Designing a binder for a DUF4259 protein

The target is a DUF4259 domain-containing protein from Thermomonosporaceae, possibly just one domain of it.

Target sequence: MGTWGKGPFDDDTAMDFFDALSDCDGDARAERLRAAVLRVSRAPGSVNYSEGVEAVAAASLLAGMTPPSTNVEWVASLPTDLMAELADDAVVAVERAHSHASDLHKLRSEACGYDQVWEALAPVLRALRAAGEPKQDGLF

Starting binder sequence: SEEEELEIQMEFIEIALQILEKISKIIRKKLKEVRKNGDKDEAEEAALKNEQTKVEQAKLRLVAKYNKLKKELKKLKEANQ

The predicted pose of the binder on its target:
Amino acid sequence: MGTWGKGPFDDDTAMDFFDALSDCDGDARAERLRAAVLRVSRAPGSVNYSEGVEAVAAASLLAGMTPPSTNVEWVASLPTDLMAELADDAVVAVERAHSHASDLHKLRSEACGYDQVWEALAPVLRALRAAGEPKQDGLF
Amino acid sequence: SEEEELEIQMEFIEIALQILEKISKIIRKKLKEVRKNGDKDEAEEAALKNEQTKVEQAKLRLVAKYNKLKKELKKLKEANQ
Repeated sequence: MGTWGKGPFDDDTAMDFFDALSDCDGDARAERLRAAVLRVSRAPGSVNYSEGVEAVAAASLLAGMTPPSTNVEWVASLPTDLMAELADDAVVAVERAHSHASDLHKLRSEACGYDQVWEALAPVLRALRAAGEPKQDGLF
Repeated sequence: SEEEELEIQMEFIEIALQILEKISKIIRKKLKEVRKNGDKDEAEEAALKNEQTKVEQAKLRLVAKYNKLKKELKKLKEANQ
């Protein structure tokens, strides 16, 4: 049987999202990433399960993380300004997708462990938070 | 015995997860086909995505149950030493 995966791509919805992105050109890919993040970060209410999974996958890709056993160069070539643009919203999206009331968070935590879910997301959140920080010195 | 009952339940869960994994692969392949064929049937894509979500949730629930039984079995084996 083995352990169930706890990473952002250990979900069929996340892998399908990745497949769709891999079939796009660069402009369409950037727009899909933006849409996935903002749909959750700016949702007026509760987060849909599959949209939450897609938002976490998008945030992970923006942070430079790929599904295991994939060799896709486009992830490394995502525009740096896209990550900086979306970083704050991506953090919010991950936090909302994994809020205490979220069905996604409950199901994944019960399967994989509550600490293990956040442990898997920690590198993603660390990268996004660093990218969202303004330059300390605003001198011209 | 209690051990045998837990082991049988865990075996059934393993088989169910193997079946769900095969279903997952079929759904993901079908989603790729719907997108690539230029046939933008939004109703078909939405239905496949809904099934994908149901399968994923079922897998997570079964994994959670499997891990709970595994812990129970470990405790039972330790008590019977």

All structures and binding effects here are computed rather than observed.

The first mutant swaps R to I at position 28 and K to R at 36 in the binder's first helix, and Q to T at 52 and E to K at 56 in its second. R28 forms a salt bridge with the target's D19, K36 grazes its D23, and Q52 and E56 hydrogen-bond to its D12 backbone. Is this neutral for binding?

Result: No, it is predicted to be very detrimental. No reliable bound structure emerges. Losing a salt bridge while disturbing the backbone bonds may be too much at once.

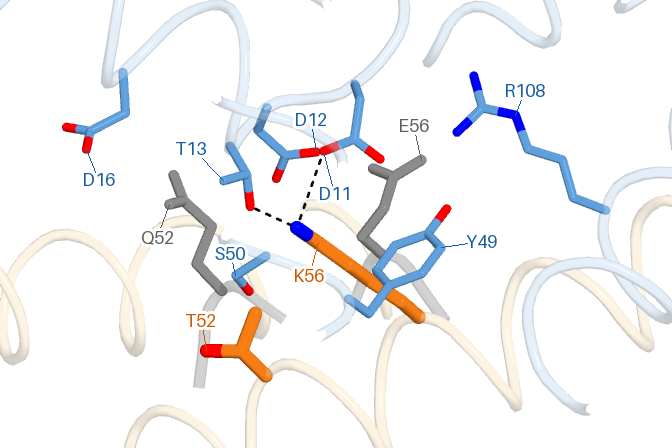
E to K at 56 and Q to T at 52 near the target's D11 and D12, with old side chains gray, new ones orange and target residues blue. The close-ups each come from a single predicted structure, whose polar contacts are dashed; the discussion ignores those that don't recur across predictions.

In the second helix, A64 rests on the target's E110 and Y66 on its M1. Could A to V at position 64 and Y to N at 66 boost binding?

Result: No, predicted binding falls. V64 adds the target's A111, but N66 has no lasting contact, so the lost ring may outweigh the gain.

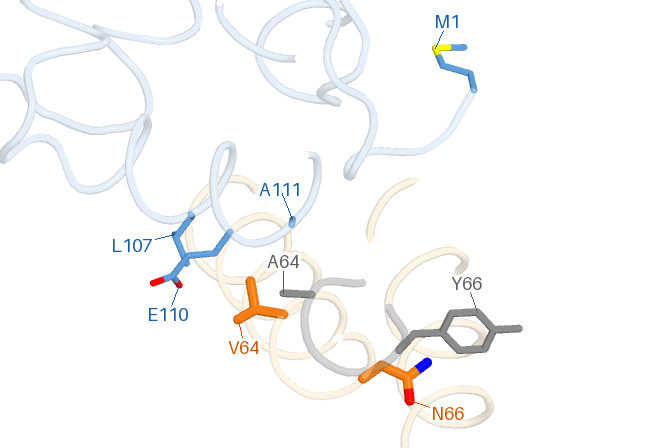
A to V at 64 and Y to N at 66, with the target's M1, E110 and A111.

Now take L to A at position 31, E to K at 56, R to Y at 61 and Y to I at 66. The old residues touch the target's D16, D11 and D12, L107, and M1, respectively. Does the target get a stronger partner?

Result: No, a much weaker one is predicted. K56 pairs with the target's D11, but positions 31 and 66 lose contact, Y61 only brushes its partner, and both bonds to the target's D12 backbone disappear. One attractive charge pair apparently cannot cover such losses.

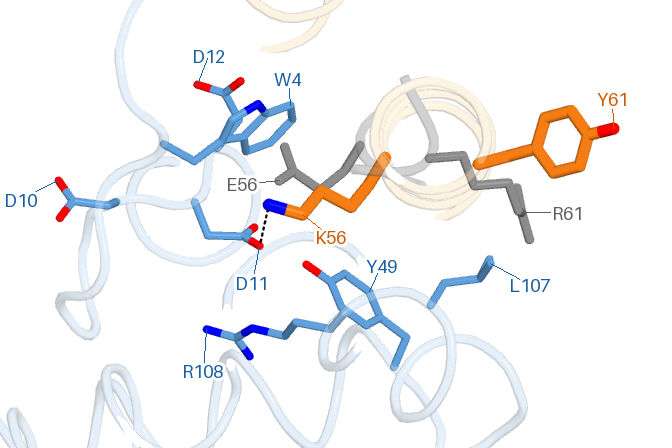
E to K at 56 and R to Y at 61, with the target's D11, D12 and L107.

V63 lies against the target's W4 and A111, with A64 beside it on E110. Are V to Y at position 63 and A to F at 64 worth making?

Result: Probably not; binding is predicted to fall. Both rings keep the old partners without finding new ones, and the contacts do not explain the decline.

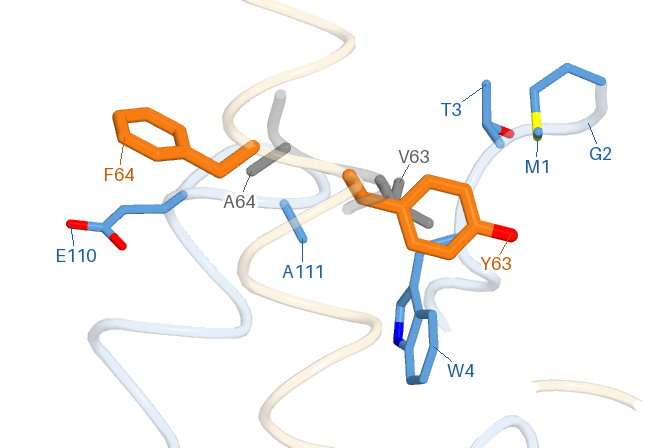
V to Y at 63 and A to F at 64, with the target's W4, E110 and A111.

Consider K to R at position 36, K to P at 59, L to E at 60 and Y to W at 66. K36 and Y66 meet the target's D23 and M1, K59 pairs with its D12, and L60 nestles among its W4, L107 and A111. Is the change neutral?

Result: No, a large loss is predicted, with no dependable placement on the target. Proline tends to break helices, and glutamate brings charge into a greasy patch; either could be responsible.

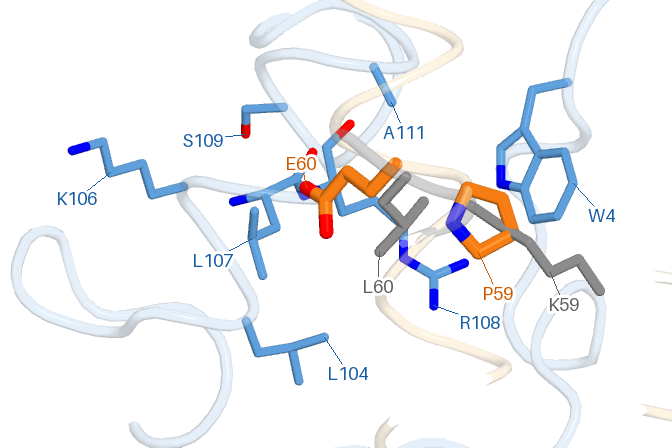
L to E at 60 and K to P at 59, overlaid on the earlier pose near the target's W4, L107 and A111.

E14, in the first helix, touches the target's M1. In the second, T53 touches its Y49, V55 has no stable partner, and L60 occupies that greasy patch. Could E to Q at position 14, T to S at 53, V to S at 55 and L to N at 60 boost binding?

Result: No, predicted binding drops sharply, and the arrangement is uncertain. Three swaps remove nonpolar surface, which plausibly weakens packing.

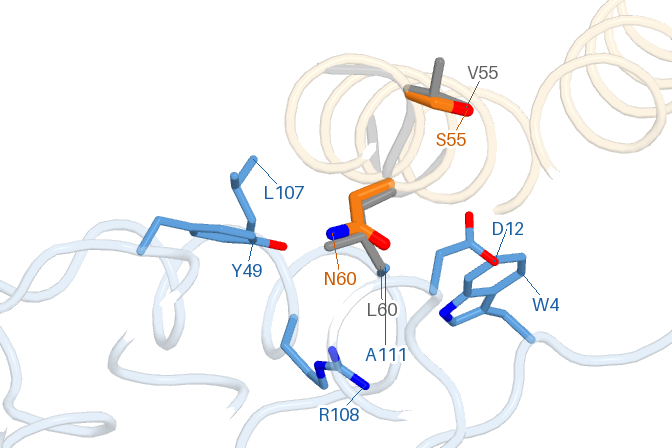
L to N at 60 and V to S at 55, overlaid on the earlier pose with the target's W4, Y49 and L107.

E56 bonds to the target's D12 backbone despite sitting close to its acidic D11 and D12 side chains, and Q57 leans on its Y49 and L107. Do E to R at position 56 and Q to H at 57 make a stronger partner?

Result: No, a far weaker one is expected, with no convincing complex. Arginine looks suited to the acids, but cannot accept a hydrogen bond as glutamate can. Histidine may share the blame.

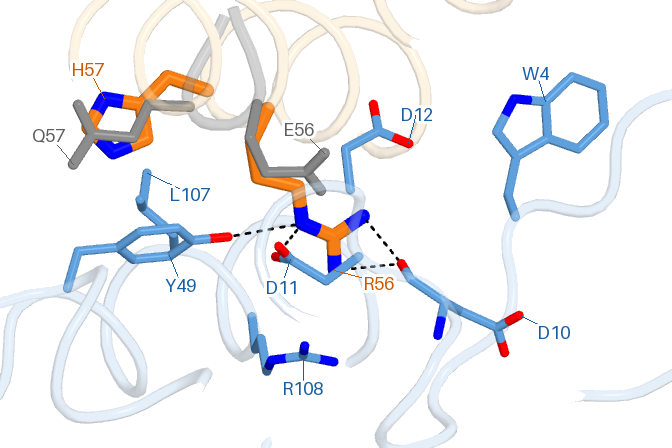
E to R at 56 and Q to H at 57, with the target's D11, D12, Y49 and L107.

Next come K to E at position 32, E to Q at 56, R to I at 61 and A to E at 64. K32 pairs with the target's D19, while the others touch its D11 and D12, L107, and E110. Are they worth making?

Result: Probably not; a steep fall in binding is predicted, and the binder finds no clear seat. The new glutamates would face target acids, making repulsion a likely contributor.

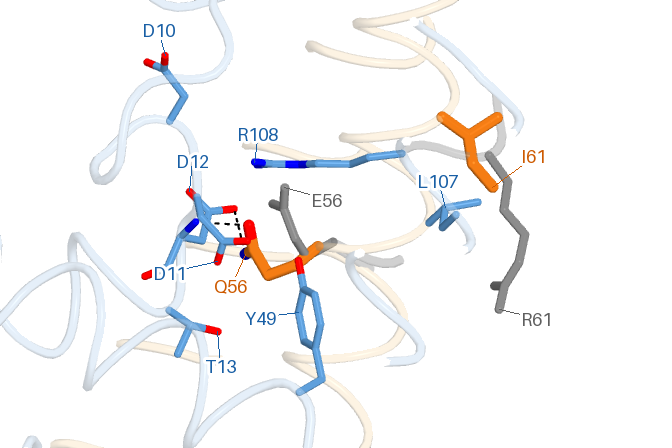
E to Q at 56 and R to I at 61, with the target's D11, D12 and L107.

On the first helix, R28 and R35 form salt bridges with the target's D19 and D16. Are R to A at position 28 and R to D at 35 neutral?

Result: No, they are predicted to be highly detrimental, leaving no trustworthy bound structure. Removing two positive charges and adding a negative one probably spoils the match to this acidic helix.

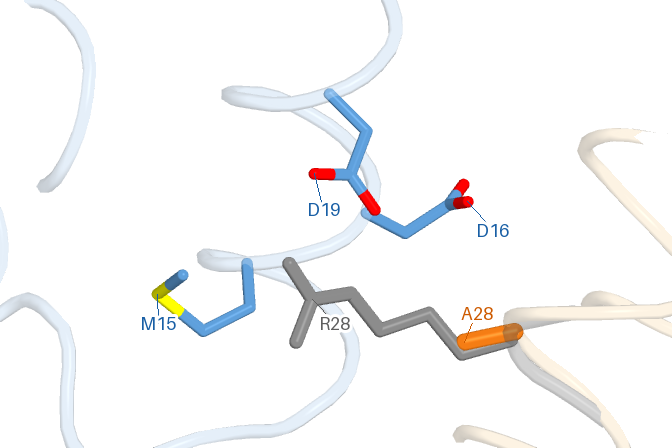
R to A at 28, overlaid on the earlier pose beside the target's M15, D16 and D19.

The starting binder is still the best design so far. Its Q52 bonds to the target's D12 backbone, and its V63 touches the target's W4 and A111. Could Q to L at position 52 and V to I at 63 boost binding?

Result: Yes, predicted binding improves, and both swaps carry forward. L52 gives up the hydrogen bond but spreads across the target's D12, T13 and D16, while I63 keeps the same partners. The binder's L17 now reaches the target's W4, which L60 leaves, and R28 gains a bridge to D12. Broader packing may explain the gain, though neither swap is tested alone.

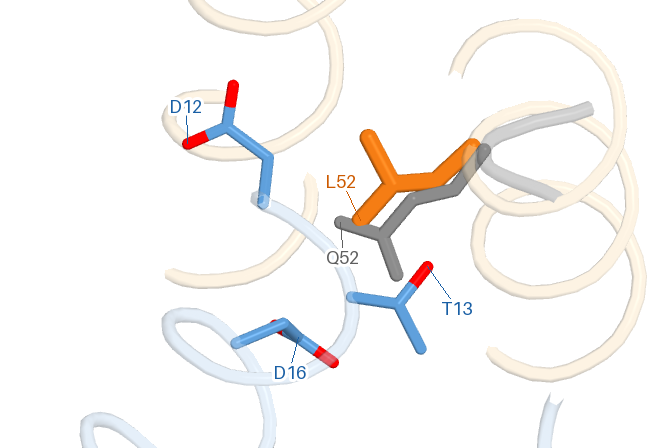
Q to L at 52, with the target's D12, T13 and D16.

R28 now bridges the target's D12 and D19, and L60 contacts its Y49, L107, R108 and A111. Do R to H at position 28 and L to I at 60 give a stronger partner than the best design so far?

Result: No, a much weaker one is predicted, without a settled binding position. Histidine is shorter and mostly uncharged, and isoleucine branches nearer the backbone, so either may fit poorly.

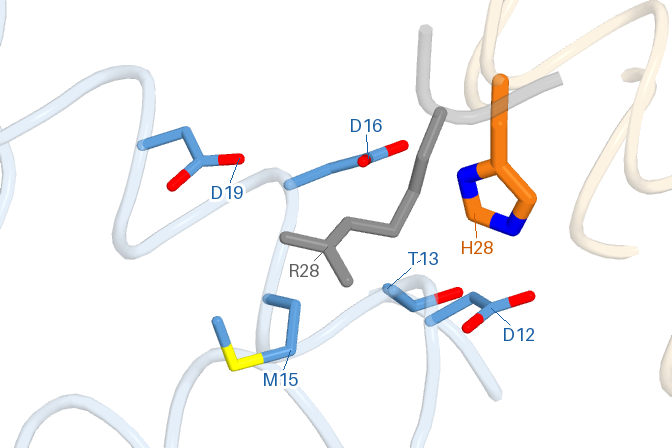
R to H at 28, with the target's D12, M15 and D19.

In the first helix, L17 touches the target's M1 and W4, and L31 its D16. Are L to M at position 17 and L to K at 31 worth making?

Result: Not for binding; little change is expected, and neither is kept. K31 gains a salt bridge with the target's D16, but M17 loses the target's M1 and R28 its bridge to D12. These may cancel.

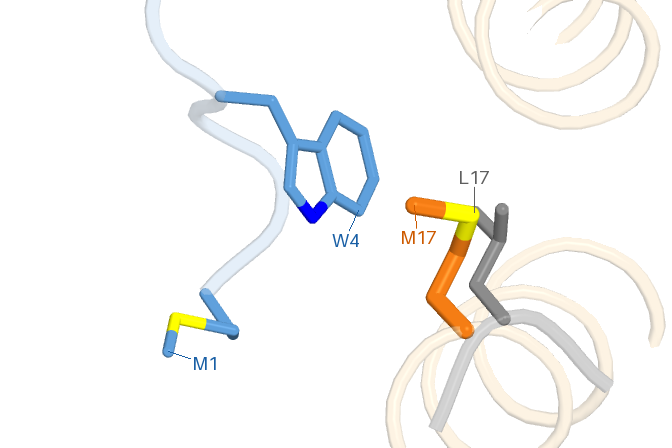
L to M at 17, with the target's M1 and W4.

Try L to S at position 52, E to N at 56, I to V at 63 and K to E at 70. L52 and E56 flank the target's D12, I63 meets its W4 and A111, and K70 has no regular partner. Is this neutral?

Result: No, it is predicted to be detrimental. S52 only skims the target, and N56 bonds to the target's D11 instead of its D12 backbone. A looser hold around that residue is a plausible cause.

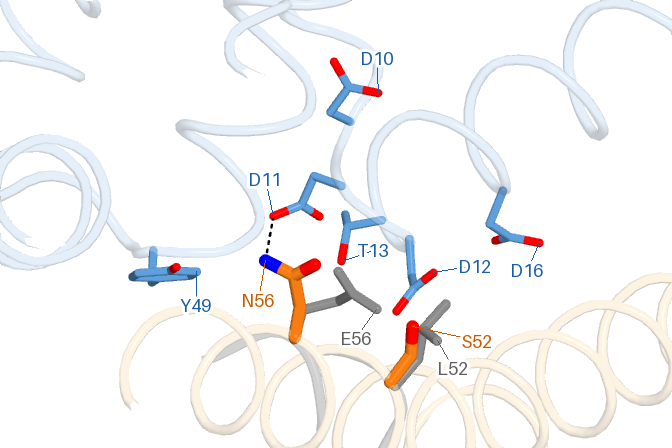
E to N at 56 and L to S at 52, with the target's D11, D12 and T13.

L60 and I63 together cover the target's W4, Y49, L107, R108 and A111. Could L to Y at position 60 and I to Y at 63 boost binding?

Result: No, predicted binding declines. Y60 hydrogen-bonds to the target's D11 and R108 but leaves its Y49, Y63 adds nothing, and R28 loses its bridge to the target's D12. The rings may nudge the binder out of place.

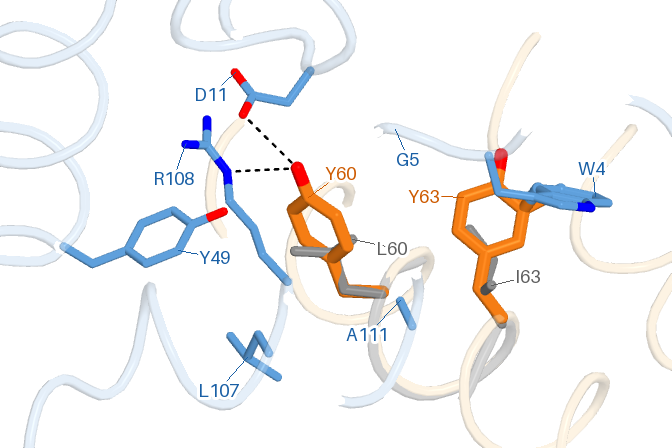
L to Y at 60 and I to Y at 63, with the target's W4, D11 and R108.

Now take S to A at position 24, L to R at 31, K to R at 36 and T to I at 53. S24, on the first helix, hydrogen-bonds to the target's D12, L31 and T53 touch its D16 and Y49, and K36 has no consistent contact. Is this a stronger partner?

Result: Yes, a stronger one is predicted, and it becomes the best design so far. R31 pairs with the target's D16, while R35 moves to join R36 at its D23. I53 covers the target's Y49 and S50, and A24 still touches its D12. Better charge matching and packing probably contribute, but the credit cannot be divided.

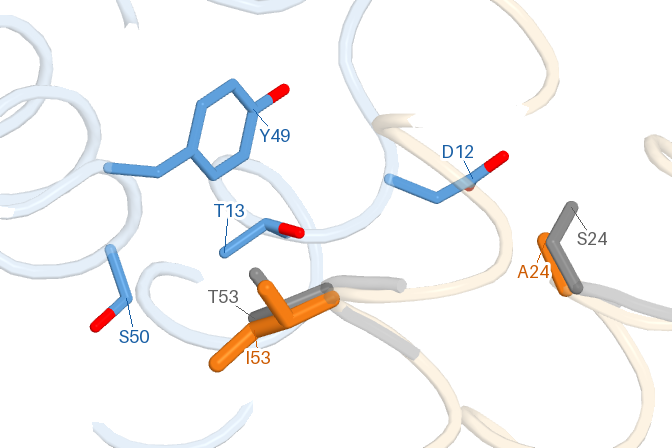
T to I at 53 and S to A at 24, with the target's D12, Y49 and S50.

K25, in the first helix, pairs with the target's D12, and L52 lies across its D12, T13 and D16. Are K to T at position 25 and L to F at 52 worth making?

Result: Probably not; binding is predicted to fall substantially. F52 keeps its partners, but T25 and R28 both lose the target's D12. Two missing salt bridges could explain it, perhaps with the ring crowding R28.

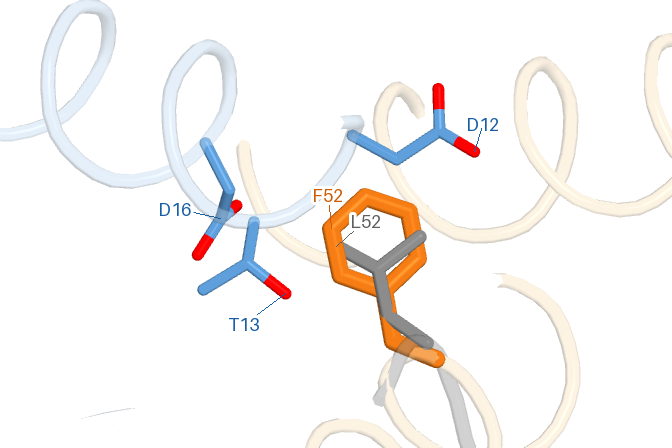
L to F at 52, with the target's D12, T13 and D16.

E56 still holds the target's D12 backbone, and Q57 its Y49 and L107. Are E to D at position 56 and Q to M at 57 neutral?

Result: Yes, predicted binding stays about level, and neither is kept. D56 retains the backbone bond and adds bonds to the target's T13, while M57 keeps the same partners. A little packing lost elsewhere may offset the additions.

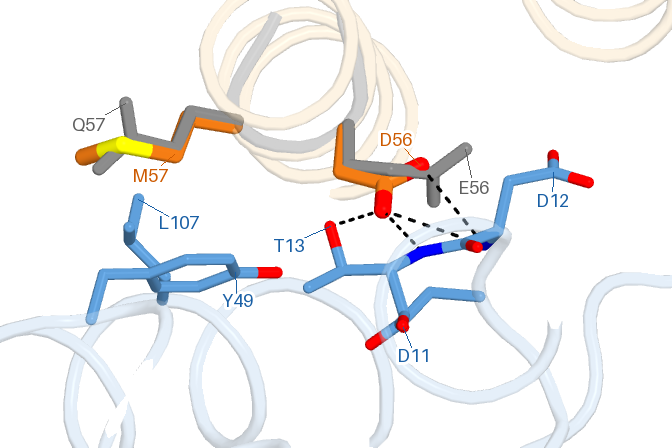
E to D at 56 and Q to M at 57, with the target's D12, T13, Y49 and L107.

The best design overall carries A24, R31, R36, L52, I53 and I63. It is predicted to bind far better than the start, through a confidently modelled interface.

Final binder sequence: SEEEELEIQMEFIEIALQILEKIAKIIRKKRKEVRRNGDKDEAEEAALKNELIKVEQAKLRLIAKYNKLKKELKKLKEANQ

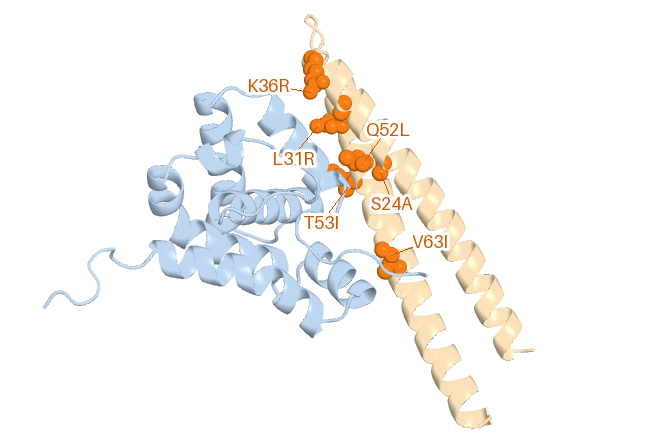
The final complex, with the target pale blue, the binder pale orange and side chains that differ from the start as orange spheres.

What does this target want? The predictions favor lysine or arginine at binder positions 25, 28, 31, 32, 35 and 36, facing the target's D12, D16, D19 and D23, with K49 and K59 adding bridges to its E54 and D12. They favor medium-sized nonpolar side chains at 52, 53, 60 and 63, against the target's T13, Y49, L107, A111 and W4. At 56 they favor glutamate or aspartate, which bonds to the target's D12 backbone despite the nearby like charges.

They argue against acids facing the acidic helix, proline within the binder's helices, rings at 52, 60, 63 or 64, and replacing R28 or L60. Every mutant combines several swaps, so each single-position preference remains an inference.